The target was a type II toxin-antitoxin system HigB family toxin from Solidesulfovibrio.

Target sequence: MRVVSKRTLATFWTTHPQAAGPLAAWHDAISSREWKNLAELRQLSRTVDYVGGDRFVFNIAGNKFRLIVKIDFRSQLAFVRFIGTHKEYDGIDNVSSV

Starting binder sequence: MKELEEILLEYAPELYEIFKKIAEKNPGLSFLELVKLFFAEMKEYRGAGVPASFFESLDDLRDLAEDFADAKLEEKRRRQ

Modelled complex:
Amino acid sequence: MRVVSKRTLATFWTTHPQAAGPLAAWHDAISSREWKNLAELRQLSRTVDYVGGDRFVFNIAGNKFRLIVKIDFRSQLAFVRFIGTHKEYDGIDNVSSV
Amino acid sequence: MKELEEILLEYAPELYEIFKKIAEKNPGLSFLELVKLFFAEMKEYRGAGVPASFFESLDDLRDLAEDFADAKLEEKRRRQ
Repeated sequence: MRVVSKRTLATFWTTHPQAAGPLAAWHDAISSREWKNLAELRQLSRTVDYVGGDRFVFNIAGNKFRLIVKIDFRSQLAFVRFIGTHKEYDGIDNVSSV
Repeated sequence: MKELEEILLEYAPELYEIFKKIAEKNPGLSFLELVKLFFAEMKEYRGAGVPASFFESLDDLRDLAEDFADAKLEEKRRRQ
């Protein structure tokens, strides 16, 4: 699955060093194969949650960070829509449209 | 590894047709120049009453095109 983009993740972990290892590991895992549905995504992360609008929320470094991606399973694209702290995530008005 | 054209055809075929027309009219432009021209032309559609899903696809296409541009620059710096 292609992550659009790794640059967005790298910009975040430059200012949040605690995220660098876990986000890089997440990126490597998601990029290593195709994923057909939420059940398969849960093989990567048991806590991944669907929040509507094709958006999926991953926990990164335990509960410290949240990653929201918009996934198109047919084209195998994951668009990074949000990466931030748990506090910043809690401030999002409508996660299904972020 | 899929090329940008293949991804555009799967993800946003209507946007692919517009991009292809722009590329045909501008054969001397670099990839980045074509992407810039494409988004300049697409800006005119924002006021034309098109569905919100079109603009979401346009933003995704911009992000995808920038990601391809980054990958091409990285590939150029590496030896095969």

Every structure and binding outcome described here was computed, and none was measured.

## Candidate 1

Swapping in I7V left predicted binding about equal to that of the starting design, which remained the running best. The binder's I7, in helix 1, had rested against target L77. Valine is one carbon shorter, but the variant could not be placed reliably, so whether it still reached L77 was unclear.

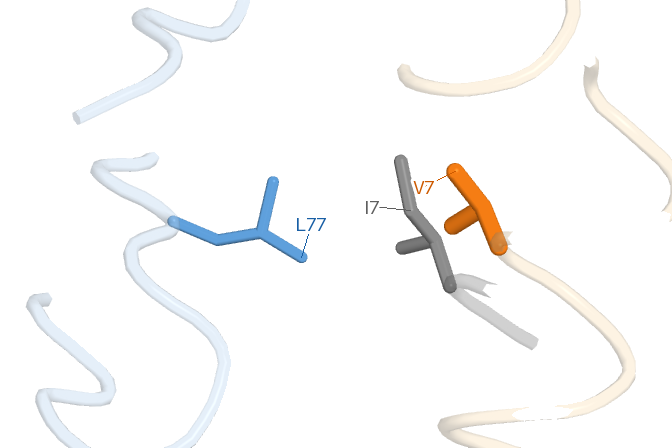
I7V beside target L77, with the old side chain gray, the new one orange and the target blue. Only one of the repeated predictions is pictured each time, with dashes for its possible hydrogen bonds; the discussion ignores those that don't recur across predictions.

## Candidate 2

The interaction made by the S57P+L61V variant was predicted to gain strength, and it became the running best. Neither helix 4 position touched the target consistently, before or after, so the contacts did not explain the gain.

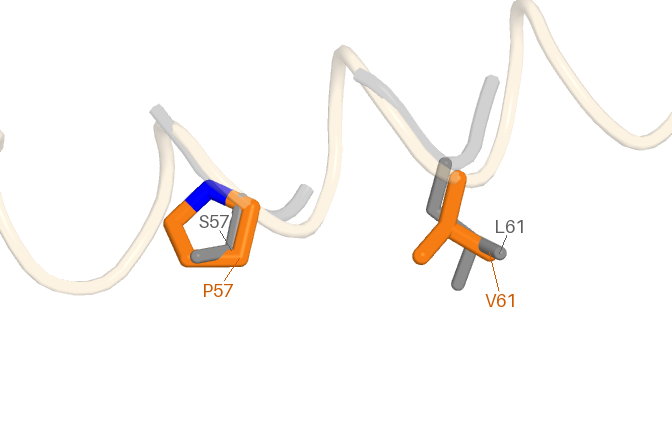
S57P+L61V, with no target residue close enough to draw.

## Candidate 3

L64W+E66K left the binder's modelled hold looser than that of the running best. In helix 4, L64 had packed against target L77, and E66 had formed a salt bridge with target R7. The variant had no dependable placement. Tryptophan may have crowded the leucine's site, or lysine may have repelled the arginine.

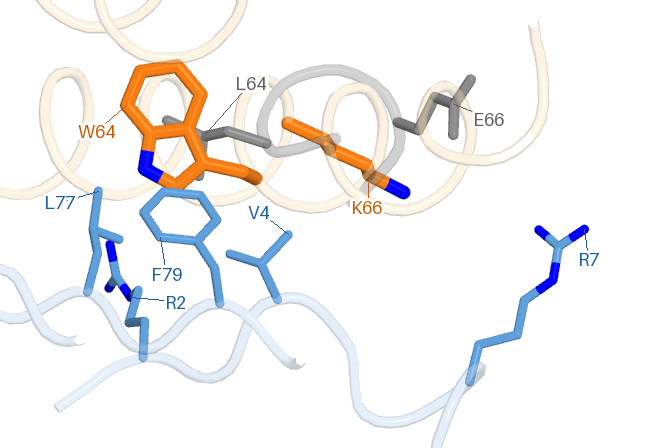
L64W+E66K near target R2, V4, R7, L77 and F79.

## Candidate 4

With F68E+A71W in place, predicted binding stayed about level, and neither substitution was kept. In helix 4, the F68 ring had lain against target R2; glutamate formed a salt bridge with it instead, and binder L64 also came to pack against R2. A71 had grazed that arginine, while tryptophan found no lasting contact. Arginine offers both a packing surface and a charge, so one interaction may have replaced the other.

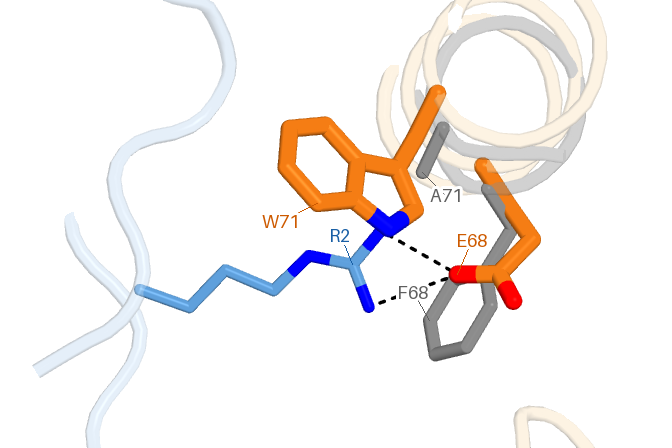
F68E+A71W beside target R2.

## Candidate 5

Built from the running best, Y11H+L64A+D67S was predicted to be a far weaker binder and was dropped. Y11, in helix 1, had packed against target D72, L77 and F79, and binder L64 against L77. The binder's D67 had paired with target R2 and leaned on target S5. No reliable binding arrangement emerged. Shrinking both packing residues while removing a charge probably undermined the interface in several places.

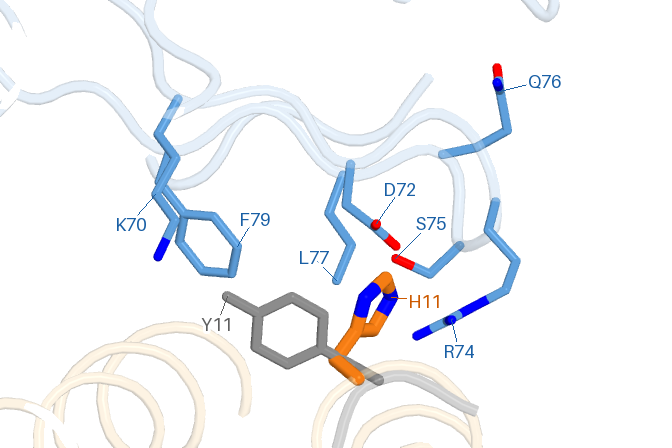
Y11H, with the variant laid onto the earlier pose, near target K70, D72, R74, S75, Q76, L77 and F79.

## Candidate 6

Swapping in Y11I+D63P made for a far weaker predicted binder, with no trustworthy placement. Isoleucine is hydrophobic but lacks the broad ring that Y11 had laid against target D72, L77 and F79. The binder's D63 had only brushed target V4, but proline there could have distorted helix 4. Either substitution might have caused the loss.

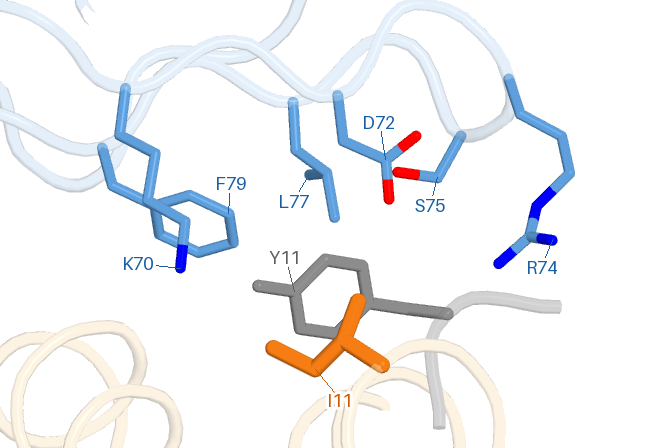
Y11I near target K70, D72, R74, S75, L77 and F79.

## Candidate 7

The E10V+V35S variant kept roughly the computed strength of the running best and was not adopted. E10, in helix 1, had made a backbone hydrogen bond to target R74 and packed against target S75. Valine preserved both and also packed against R74, suggesting that the negative charge was dispensable. Binder position 35, in helix 3, engaged the target in neither form.

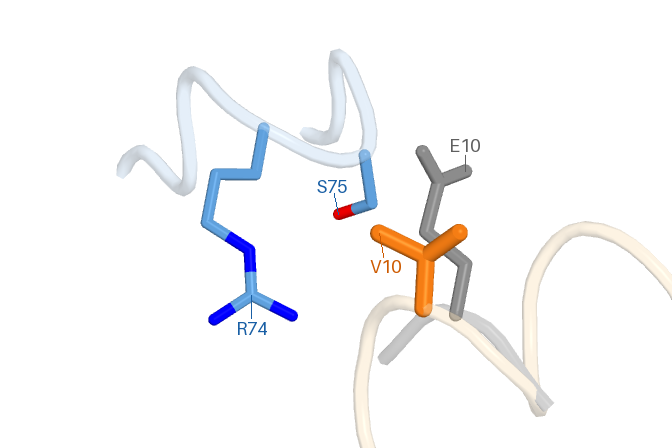
E10V beside target R74 and S75.

## Candidate 8

E10D left the predicted hold about as it was, and the running best stood. The shorter aspartate retained the backbone hydrogen bond to target R74 but no longer packed against target S75, a contact that apparently contributed little.

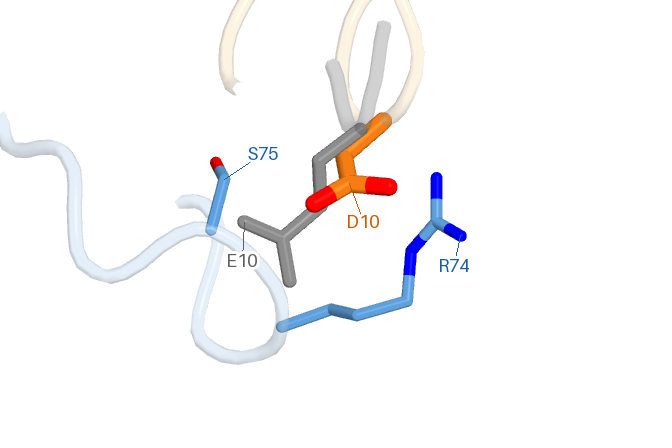
E10D beside target R74 and S75.

## Candidate 9

With E10Q+Y11E in place, predicted binding fell, and the pair was discarded. The variant's position was too uncertain to show whether the contacts with target R74 and S75 survived. Since binder position 10 had tolerated other residues, Y11E was the likelier cause: it traded a ring for a negative charge beside hydrophobic L77 and F79 and acidic D72 on the target.

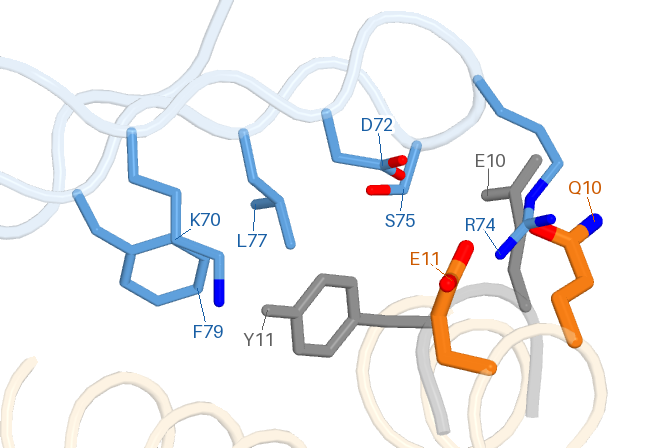
E10Q+Y11E, with the variant laid onto the earlier pose, near target K70, D72, R74, S75, L77 and F79.

## Candidate 10

The L4F+L9K+E10V variant was predicted to be the stronger binder and became the running best. V10 packed against target R74 and S75, though the backbone hydrogen bond was gone. Binder positions 4 and 9, also in helix 1, had no regular target contact before or after. E10V had made little difference alongside V35S, so the contacts offered no clear explanation.

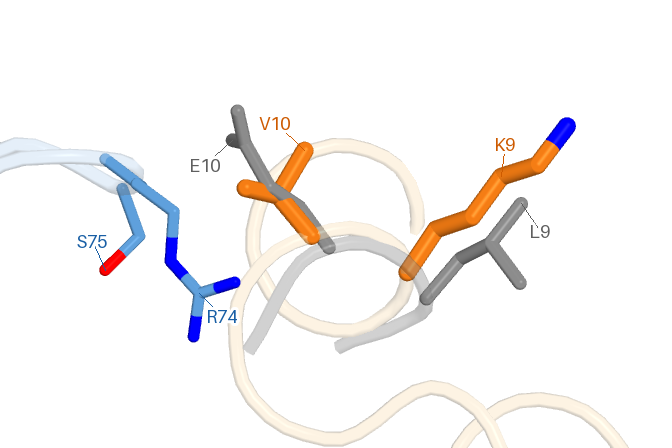
E10V and L9K near target R74 and S75.

## Candidate 11

Swapping in D60V+D63E left a far weaker binder in the predictions, and the pair was rejected. D60, in helix 4, had formed salt bridges with target K70 and R81 while packing against target F79; binder D63 had merely skimmed target V4. The variant could not be positioned with confidence. Losing the charge at 60 seemed the likelier cause, since D63E only lengthened a marginal acidic residue.

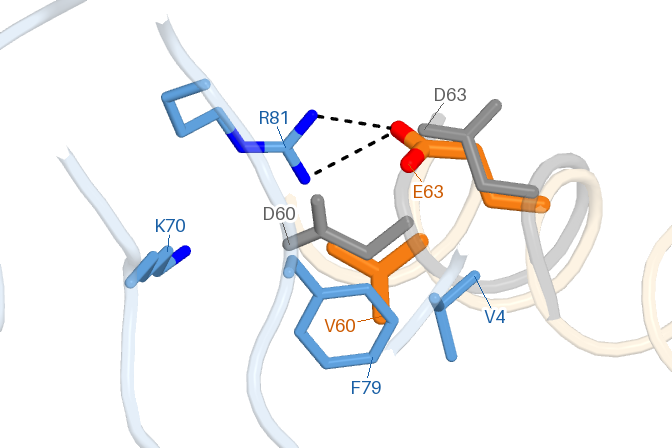
D60V+D63E near target V4, K70, F79 and R81.

## Candidate 12

The interaction made by D63V+D70V kept about the same predicted strength, so the running best stayed. Binder V63 packed against target V4 and F79, a hydrophobic surface that the aspartate had hardly used, and binder D67 also settled against V4. Further along helix 4, D70V exchanged a salt bridge with target R7 for packing against it. A gain and a loss may have cancelled.

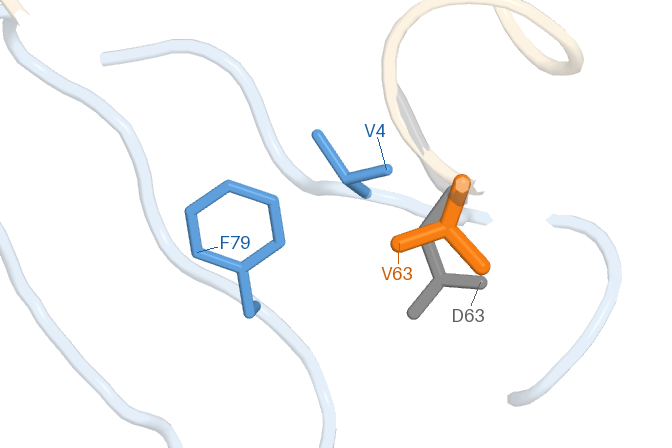
D63V beside target V4 and F79.

## Candidate 13

K72M tightened the modelled hold and was carried forward. Neither lysine nor methionine at this helix 4 position made a persistent target contact. The benefit belonged to this substitution alone, but was presumably indirect, perhaps through the binder's fold or overall charge.

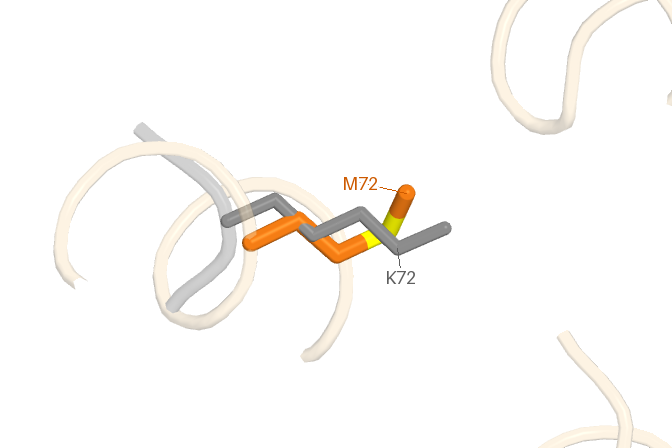
K72M, with no target residue near enough to show.

## Candidate 14

With F4L+K9L+E14P in place, predicted binding fell, and the running best was retained. None of these binder positions engaged the target steadily in either design, so the contacts gave no reason. Undoing the earlier substitutions at 4 and 9 may have mattered, but so might the proline in helix 2.

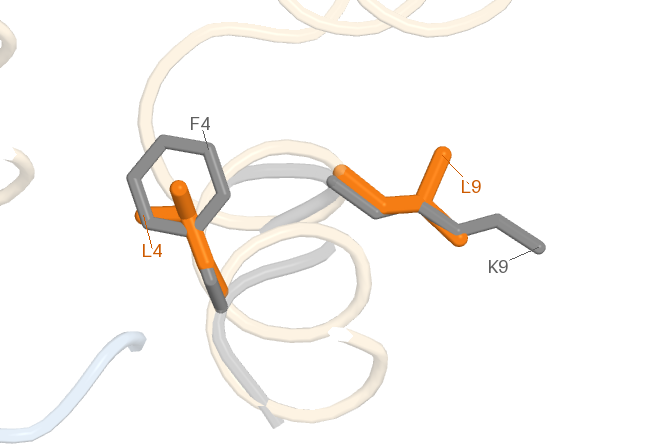
F4L and K9L, with no target residue within drawing range.

## Candidate 15

Made from the running best, I7Y+L64F+D70H was the weaker predicted binder and was set aside. Binder Y7 and F64 both kept contact with target L77 and reached target R2, with F64 also meeting target V4. Binder H70 packed against target R7 in place of the salt bridge. Broader contact did not help: the rings may have fitted poorly, or the lost charge may have counted, although candidate 12 had tolerated its removal.

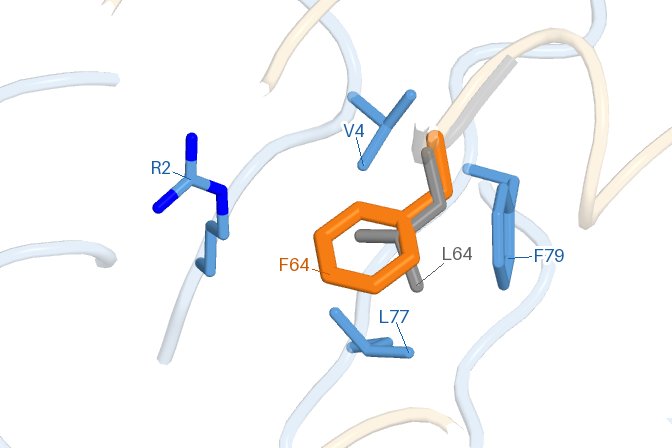
L64F near target R2, V4, L77 and F79.

## Candidate 16

Swapping in A48M+V50K gave a stronger predicted binder, which became the running best. Both positions lay in a binder loop with no sustained target contact before or after, leaving the improvement unexplained by the interface.

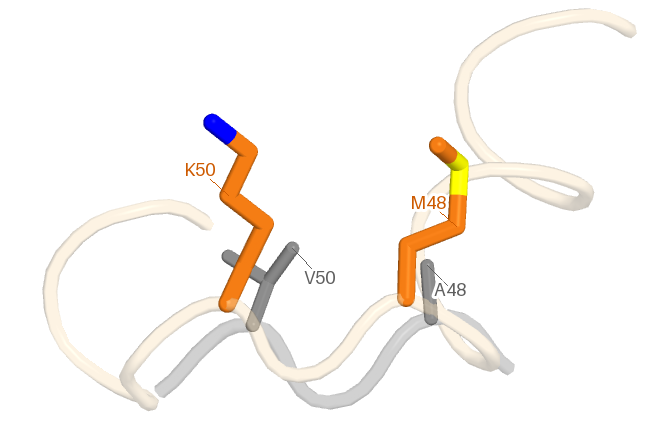
A48M+V50K, with no target residue close enough to appear.

## Candidate 17

The interaction made by E56A+A71Q was predicted to gain strength, and both helix 4 substitutions were kept. Glutamine reached target R2 and hydrogen-bonded to it, where alanine had scarcely made contact. The binder's E56 had paired with target R55 and K70 in the starting design, but by now had no steady partner, nor did its replacement. The new hydrogen bond was a plausible contributor, though it was never tested alone.

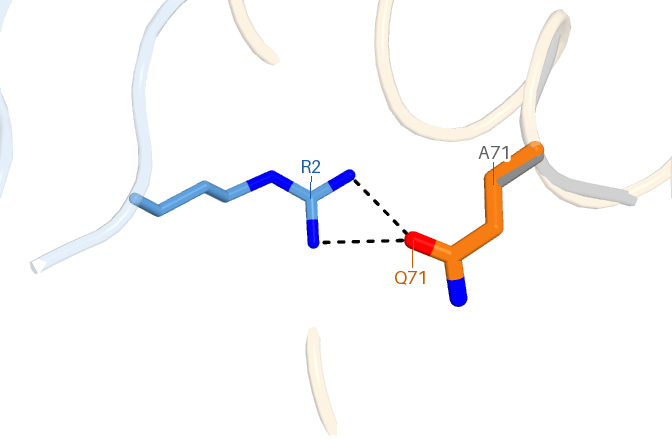
A71Q beside target R2.

## The final design

Candidate 17 was the best overall, with a confidently modelled interface and far stronger predicted binding than the start. It carried L4F+L9K+E10V+A48M+V50K+E56A+S57P+L61V+A71Q+K72M.

Final sequence: MKEFEEILKVYAPELYEIFKKIAEKNPGLSFLELVKLFFAEMKEYRGMGKPASFFAPLDDVRDLAEDFADQMLEEKRRRQ

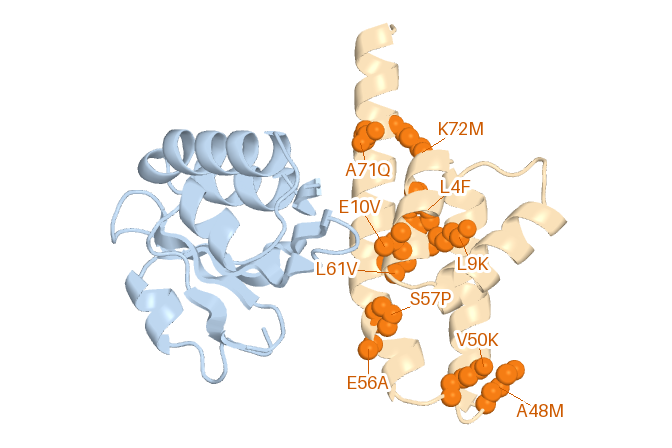
The final complex, with the target pale blue, the binder pale orange and side chains that differ from the start as orange spheres.

## What the target wanted

The predictions favored a binder whose helices 1 and 4 covered the hydrophobic strand residues L77 and F79 of the target and met the surrounding basic residues with acids. Tyrosine at binder position 11 and aliphatic side chains at 7 and 64 supplied the packing, while position 10 accepted valine or an acid beside target R74.

Binder D60 paired with target K70 and R81, and binder D70, which seemed more replaceable, with target R7. Target R2 took salt bridges from binder E3 and D67, packing from F68 and a hydrogen bond from Q71. Most retained substitutions lay outside these contacts, suggesting that the rest of the binder mattered too.

The predictions argued against replacing binder Y11, removing the charge at D60 or perhaps D67, shrinking or enlarging L64, and putting proline at 63 or lysine at 66. Each warning came from combined substitutions, so none was established for a single position.